Researcher: Our nanobody covers a patch of strands, loops and a helix on a bacterial MBL fold metallo-hydrolase.

The target is: MANLSPGRGIEVKYIIITHTHLDHLGAFQEVRAKLGAPVAIHKLEAGFLPSPPELTLEDGDLVSFGTVSLKVIHTPGHSQGSLCLLSGKHLLSGDTLFPGGPGKTWTPADFEQIVRSITEKLFILPDETLVYPGHGDDTILAKEKKEFAVFSSRPRTPGLCGDVLWLSS

The starting nanobody is: QVQLQESGGGLVQPGGSLRLSCAASGSISGIKFLGWYRQPPGKQREWVATILSDGTTLYADSVKGRFAISRDNAKNTVYLQMNDLKPEDTAVYYCNAHQGFLESWGQGTQVTVSS

Backbone model:
């Protein structure tokens, strides 16, 4: 879940949700009540929320507040409505891309989908793009492209999904 | 916000070598992304190299095999060793650091590769 963090003396303009997980739904209402800001989510994830979002997002949308602009990138695979957010050379990847591999997938079709999302939409970005996943360590796109090239040079294991690492698969 | 100061630029003949230094005003040990950019005359600034806190190095294709980035956390300094220099390497070189989304730049140091 991507969130534009609040601070003392800072007005929160939006709560942007990159995807939904069952373990995070309980906190949604608490966070919404505390922040009071409009909730934005991809239309394919909106039905999983306990109450409707104020905004639905689609691929290519821009979310602007002050001088900051975030480009919405729809990257299905981990979930159908998974989003990444791009601002300059900073990519908030949610659960789509992590150091060493994509986010978890549940079926081989979902794995192939997340790989298409990454290669067609993320790997077209400049090599110096900094990647900030929803949890864990950060990475840089040049590193992930290099490791993916190794992965893609090997025969694909049939039925691949789950927690996949580029170099170990 | 860390402050950065480059040094070590100068005039060098094609095929020569030069080592750039970037001194930081504070500790760099916790800074995940440190790097170098360059701006050739009349062109946009372009990425050269990045070094991560774990020592991983990444390079632009135009400099792979000729340039080496390194960091010395004890001295709070980032280096760029430039070998086999070519006229197209002529540029102002800038040191860069990211502390989260906070981006810091040095003032730049001129590198000129010319007969």
């Amino acid at each position: 879940m991507a969130n534009l963090s609040p601070g003392r003396g800072i007005e929160v303009k939006y709560i942007i949700i990159t995807h939904t997980h069952l373990d995070h739904l309980g906190a949604f209402q608490e966070v919404r009540a505390k922040l009071g800001a409009p909730v934005a989510i991809h239309k394919l994830e909106a039905g999983f929320l306990p109450s409707p979002p104020e905004l639905t997002l689609e691929d290519g949308d821009l979310v602007s507040f002050g001088t900051v602009s975030l480009k919405v990138i729809h990257t299905p695979g981990h979930s159908q409505g998974s989003l990444c957010l791009l601002s300059g050379k900073h990519l908030l990847s949610g659960d789509t891309l992590f150091p060493g591999g994509p986010g978890k997938t549940w079926t081989p079709a979902d794995f192939e989908q997340i790989v298409r999302s990454i290669t067609e939409k993320l790997f077209i970005l400049p090599d110096e793009t900094l990647v900030y996943p929803g949890h864990g360590d950060d990475t840089i796109l040049a590193k992930e492209k290099k490791e993916f090239a190794v992965f893609s040079s090997r025969p694909r294991t049939p039925g691949l999904c789950g927690d996949v690492l580029w170099l170990s698969s | 916000q860390v402050q950065l100061q480059e040094s070590g630029g100068g005039l060098v003949q094609p095929g020569g070598s030069l080592r750039l230094s970037c001194a930081a005003s504070g500790s760099i040990s916790g800074i995940k992304f440190l790097g170098w950019y360059r701006q050739p005359p009349g062109k946009q600034r372009e990425w050269v190299a990045t070094i991560l806190s774990d020592g991983t190095t990444l390079y632009a294709d135009s400099v792979k095999g000729r340039f080496a980035i390194s960091r010395d956390n004890a001295k709070n300094t980032v280096y760029l060793q430039m070998n086999d220099l070519k006229p197209e390497d002529t540029a102002v070189y800038y040191c860069n650091a990211h502390q989260g989304f906070l981006e810091s730049w040095g003032q730049g140091t001129q590198v000129t590769v010319s007969s």

What lies on that surface?

Modeller: Numbering sequentially along each chain, with no antibody scheme, the target offers His90, Leu92, Leu130 and Tyr132 on strands, Lys89, Asp137, Asp138, Thr139 and Ile140 in loops, and Ala142, Lys143 and Lys146 on the helix. Every structure and binding outcome here is computed, with nothing measured.

Researcher: The first round makes the binder mutations K32R and F101L. In CDR1, Lys32 hydrogen-bonds to the backbone of target Asp138; in CDR3, Phe101 rests on target His90, Leu92 and Tyr132. Is the predicted effect enhancing, neutral or detrimental?

Modeller: Detrimental, so the start remains the running best. Arg32 keeps the hydrogen bond and adds a salt bridge to target Asp137, but Leu101 misses Leu92. Lost hydrophobic contact may outweigh the new bridge.

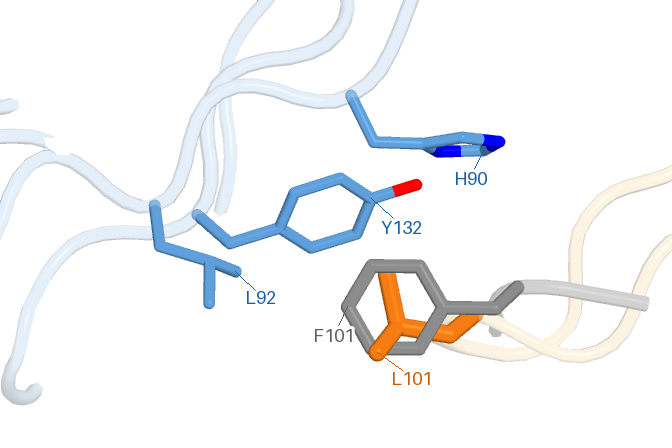
F101L beside target His90, Leu92 and Tyr132, with the old side chain gray, the new one orange and target residues blue. Only one of the repeated predictions is pictured each time, with dashes for its possible hydrogen bonds; the text counts only contacts that most of the models share.

Researcher: Now F101L comes with L52T, at a CDR2 leucine that grazes target Ile140. Gain, loss or no change?

Modeller: A large predicted loss, with no reliable pose. F101L did less harm with its previous partner, which casts suspicion on the smaller, more polar Thr52.

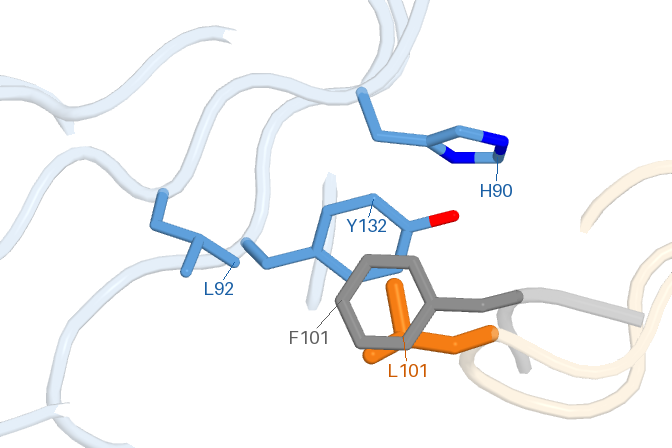
F101L with target His90, Leu92 and Tyr132.

Researcher: Take K32R with G100F. In CDR3, the Gly100 backbone hydrogen-bonds to target Tyr132. What is expected relative to the running best?

Modeller: Likely much impaired, and the placement is uncertain. Glycine fits tight spaces and unusual backbone angles, which phenylalanine may not manage here.

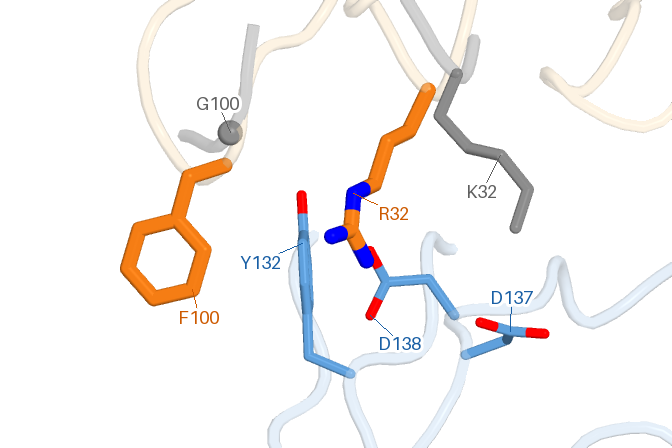
K32R and G100F with target Tyr132, Asp137 and Asp138.

Researcher: G100V changes that glycine alongside T50V, whose CDR2 threonine touches target Ile140. How would you classify the effect?

Modeller: Strongly detrimental in the prediction, again without a trustworthy pose. Branched valine could strain the CDR3 loop, though losing the Thr50 hydroxyl might also matter.

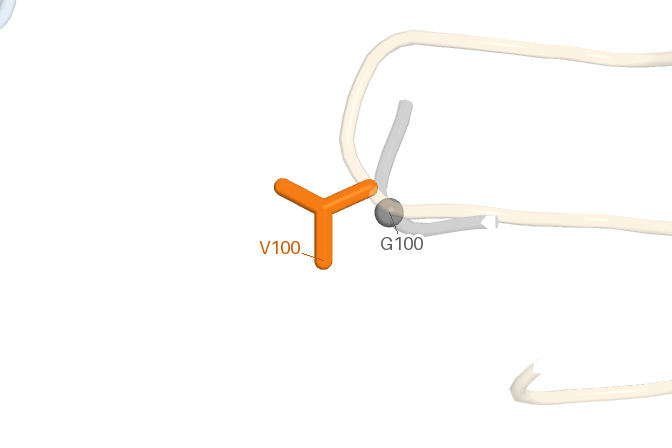
G100V laid onto the earlier design's pose, with no target residue near enough to draw.

Researcher: Consider K32R with L58V. Lys32 bonds to the target's Asp138 backbone, and Leu58 in CDR2 lies against target Ile140, Ala142 and Lys143. Gain, loss or no change?

Modeller: A large predicted gain, making this the running best. Arg32 forms a salt bridge with Asp138 and leans on target Tyr132. Val58 keeps all the leucine's partners, while framework Trp47 now reaches Ile140 and Ala142, and Leu52 meets target Thr139. The hydrogen bonds from binder His98 and Gly100 go. The shorter valine may let the binder settle closer, but the mutations share the credit.

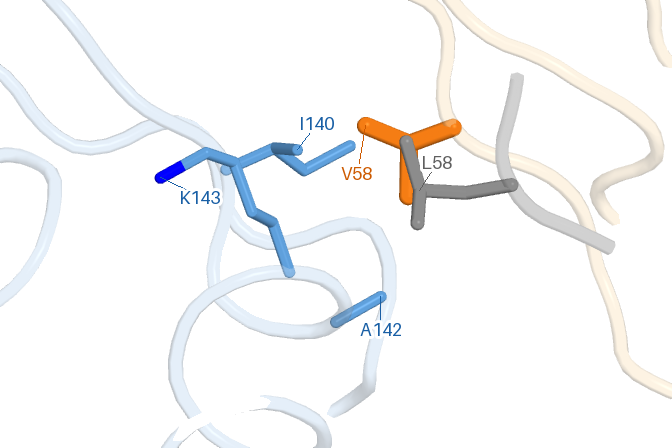
L58V with target Ile140, Ala142 and Lys143.

Researcher: On that design come T56P and G100L. Thr56 in CDR2 touches target Lys143, and Gly100 now just brushes target His90 and Tyr132. What is the expected outcome?

Modeller: Likely impaired. Leu100 contacts Tyr132, but Pro56 lets go of Lys143. Proline may distort CDR2, or position 100 may again object to a side chain.

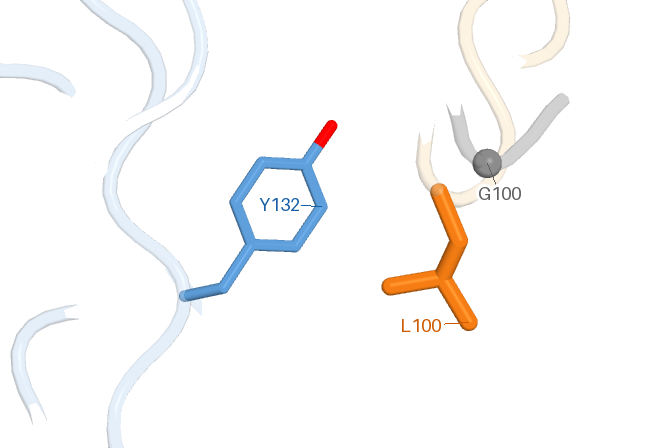
G100L with target Tyr132.

Researcher: Next are L52W and F101I. Leu52 sits on target Thr139, and Phe101 on target Ser87, His90 and Leu92. Enhancing, neutral or detrimental?

Modeller: Predicted to be severely detrimental, with no dependable pose. Tryptophan may be too bulky beside the target's loop, and isoleucine may replace the flat ring poorly.

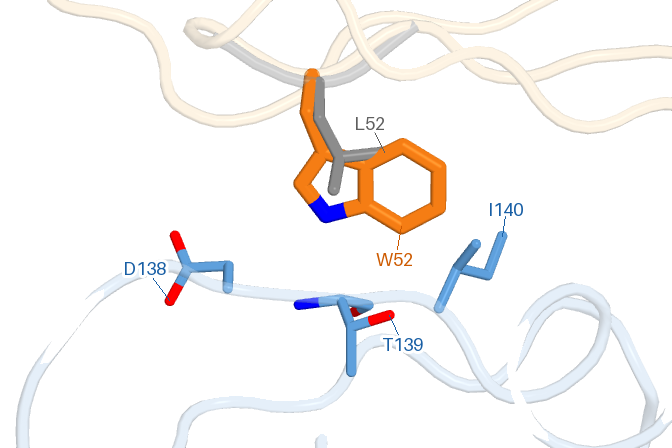
L52W laid onto the earlier design's pose, with target Asp138, Thr139 and Ile140.

Researcher: Suppose F101I is paired with Y59F, in CDR2, where the Tyr59 backbone hydrogen-bonds to target Lys146. Gain, loss or no change?

Modeller: A predicted loss. Neither new residue holds a steady contact. Phenylalanine has the same backbone as tyrosine, so the missing bond suggests a shift in pose.

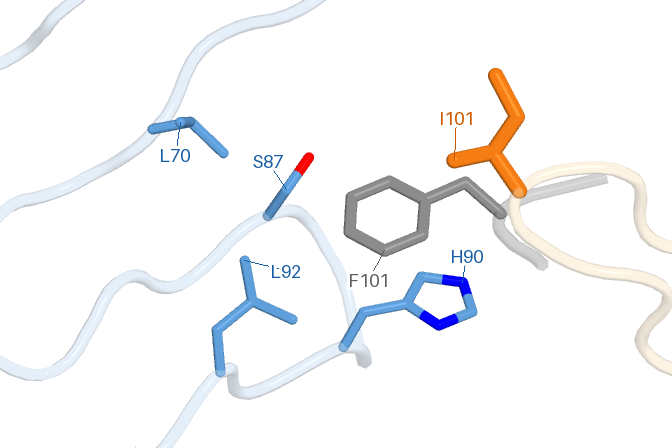
F101I with target Leu70, Ser87, His90 and Leu92.

Researcher: How should R32H with F101T compare with the running best? Arg32 pairs with target Asp138, and Phe101 still covers target Ser87, His90 and Leu92.

Modeller: Likely comparable, so neither is kept. His32 hydrogen-bonds to the Asp138 backbone, while Thr101 has no lasting contact. The contacts don't explain why giving up the ring costs so little.

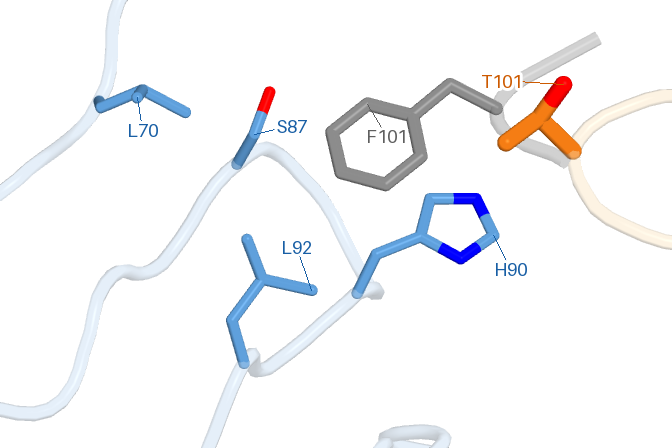
F101T with target Leu70, Ser87, His90 and Leu92.

Researcher: Then D54R and H98V. Asp54 in CDR2 sits near the like-charged target Asp137, and His98 in CDR3 touches target Lys89, His90 and Leu130. How do you classify these?

Modeller: Enhancing, by prediction, and both join the running best. Arg54 turns repulsion into a salt bridge with Asp137. Val98 keeps His90 and Leu130 but leaves Lys89, which gains a hydrogen bond from binder Asn96 and closer contact with binder Glu103. Phe101 regains target Tyr132. A small hydrophobic residue plausibly suits Leu130 while leaving the lysine room.

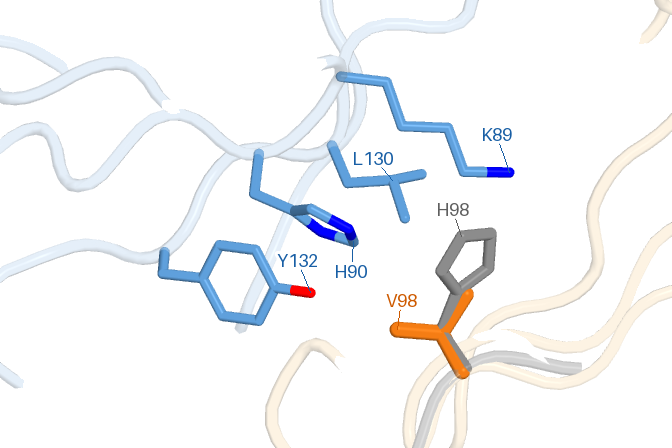
H98V with target Lys89, His90, Leu130 and Tyr132.

Researcher: In CDR3, take Q99P and F101L. Gln99 has no regular partner, and Phe101 lies on target His90, Leu92 and Tyr132. Gain, loss or no change?

Modeller: No predicted change, and neither is adopted. Pro99 stays clear of the target. Leu101 keeps the ring's partners and adds a backbone hydrogen bond to His90, so leucine seems adequate in this setting.

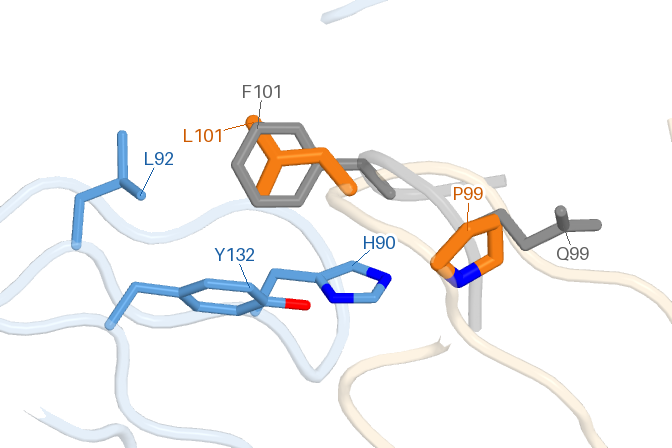
F101L and Q99P with target His90, Leu92 and Tyr132.

Researcher: S29A and G30S change CDR1 residues with no steady hold on the target. What do you expect?

Modeller: Likely comparable, so the running best stands. The replacements make no stable contacts either, and presumably lie outside the interface.

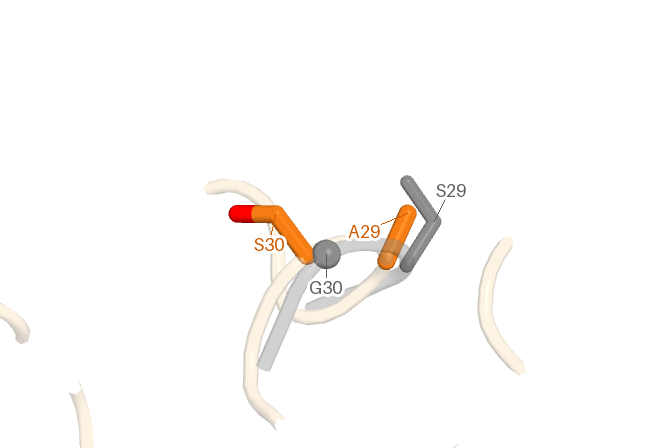
S29A and G30S, with no target residue close enough to show.

Researcher: R32K and R54D restore starting residues where the arginines form salt bridges with target Asp138 and Asp137, respectively. Enhancing, neutral or detrimental?

Modeller: Neutral in the prediction, and the arginines stay. Lys32 still bridges to Asp138, while Asp54 makes no steady contact. That suggests the retained Val58 and Val98 account for more of the earlier gains than the arginines do.

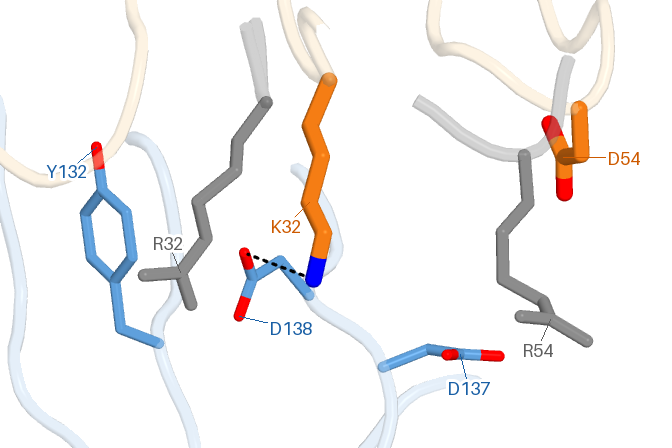
R32K and R54D with target Tyr132, Asp137 and Asp138.

Researcher: Now T56E and V98W. Thr56 touches target Lys143, and Val98 rests on target His90 and Leu130. Gain, loss or no change?

Modeller: A large predicted loss. Glu56 keeps Lys143 but approaches target Glu147, a like charge. Trp98 adds contact with target Lys89, which loses its bond to binder Asn96, and Phe101 slips off target Leu92 and Tyr132. Crowding and repulsion may both contribute.

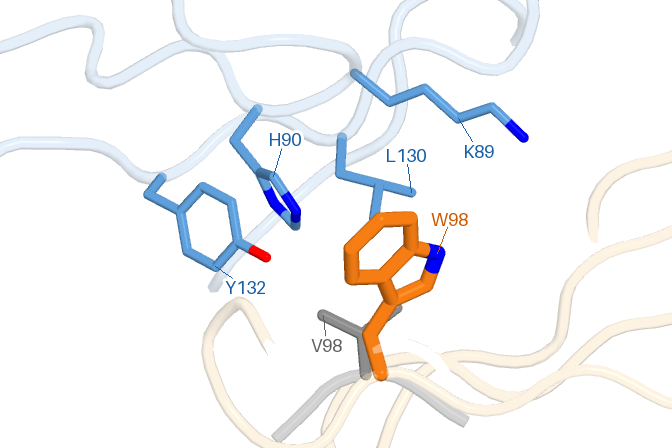
V98W with target Lys89, His90, Leu130 and Tyr132.

Researcher: What is expected from R32G with T56N? Arg32 engages target Tyr132 and Asp138, and Thr56 meets target Lys143.

Modeller: Likely impaired. Gly32 has no side chain to reach Asp138, and Asn56 only skims Lys143. Loosening both CDR1 and CDR2 is the probable cost.

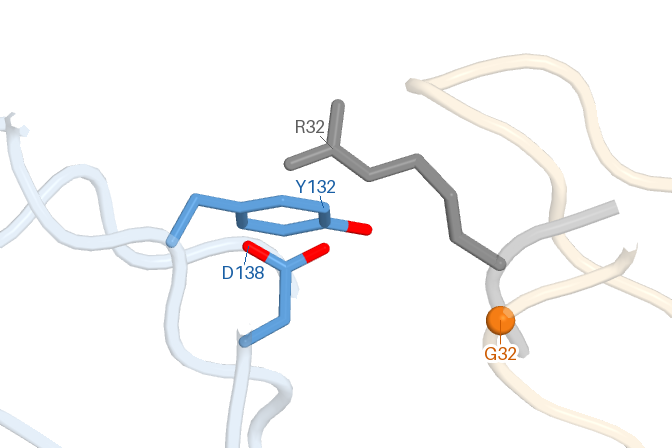
R32G with target Tyr132 and Asp138.

Researcher: R32Y replaces the same arginine, together with V58E, where valine lies on target Ile140, Ala142 and Lys143. How would you classify the pair?

Modeller: Detrimental, as modelled. Tyr32 hardly reaches target Asp138. Glu58 keeps the valine's partners and gains a salt bridge to target Lys146, but binder Trp47 leaves Ile140. The bridge may not repay placing a charge against hydrophobic residues, or the weaker hold on Asp138.

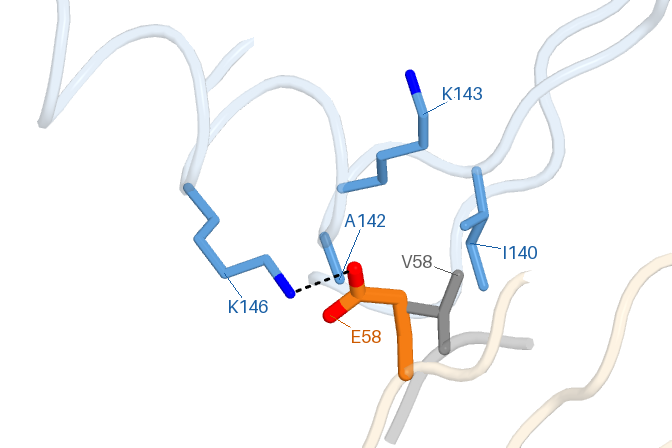
V58E with target Ile140, Ala142, Lys143 and Lys146.

Researcher: Take L52M and F101H. Leu52 touches target Thr139, and Phe101 covers target His90, Leu92 and Tyr132. Gain, loss or no change?

Modeller: A large predicted loss. Met52 keeps Thr139, but His101 finds no stable contact, and binder Glu103 loses its hydrogen bond to His90. A polar ring may suit this patch poorly, yet polar threonine was tolerated earlier, so methionine could share the blame.

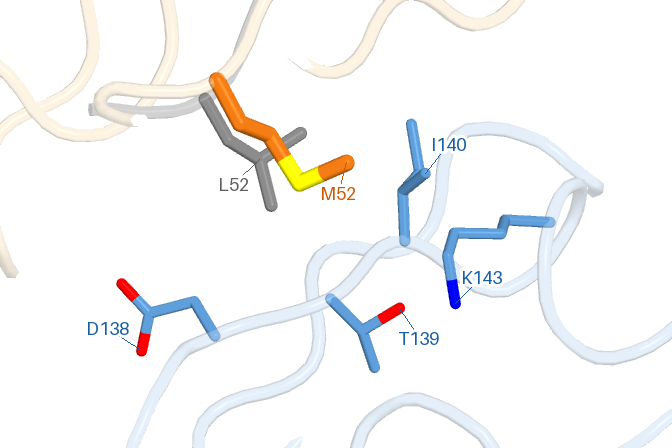
L52M with target Asp138, Thr139, Ile140 and Lys143.

Researcher: How should R32N with Y59I compare? Arg32 bridges to target Asp138, and the Tyr59 backbone bonds to target Lys146.

Modeller: Likely comparable, leaving the running best in place. Asn32 hydrogen-bonds to Asp138, and Ile59 preserves the backbone bond. Apparently a neutral polar partner can satisfy that aspartate.

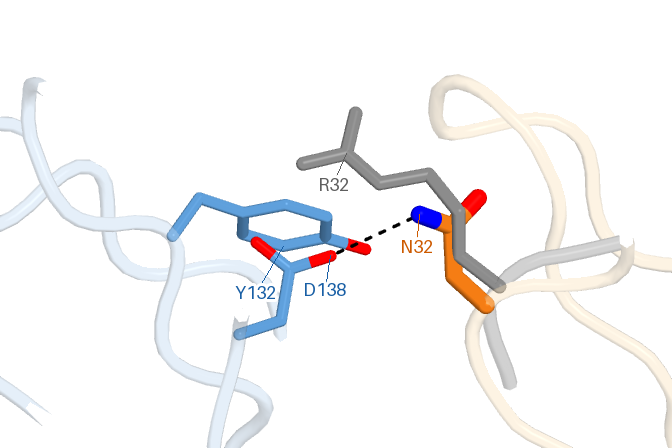
R32N with target Tyr132 and Asp138.

Researcher: Which design is best overall?

Modeller: The one carrying K32R, D54R, L58V and H98V. It is predicted to bind far better than the start, with a confidently modelled interface.

Its sequence is: QVQLQESGGGLVQPGGSLRLSCAASGSISGIRFLGWYRQPPGKQREWVATILSRGTTVYADSVKGRFAISRDNAKNTVYLQMNDLKPEDTAVYYCNAVQGFLESWGQGTQVTVSS

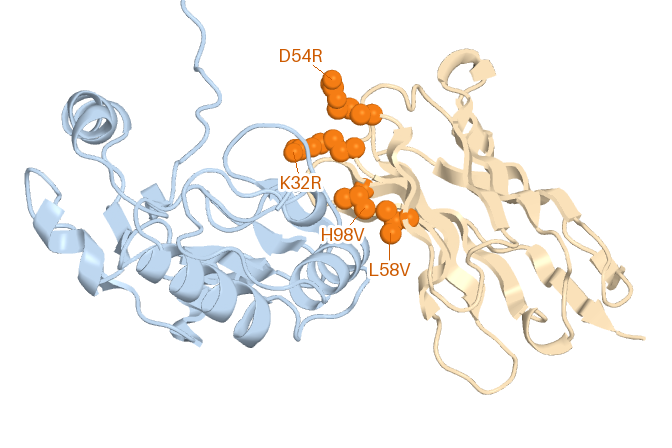
The whole final complex, with the target pale blue, the binder pale orange and side chains that differ from the start as orange spheres.

Researcher: What does this target want from a binder?

Modeller: The predictions favor compact hydrophobic side chains at binder position 58, against target Ile140 and Ala142 alongside Trp47, and at 98, against target His90 and Leu130 alongside Phe33. Position 101 covers the neighbouring strands with phenylalanine, or sometimes leucine. Position 32 should offer target Asp138 a salt bridge or hydrogen bond, while the bridge from Arg54 seems optional. Binder Tyr37, Asn96 and Glu103 supply polar partners for target Lys89.

Because mutations came in pairs, the cautions are inferences. The predictions favor keeping Leu52, Thr56 and Gly100, since every variant changing them fared worse, and avoiding bulk at 98, acidic residues at 56 or 58, and residues at 32 that lose hold of Asp138.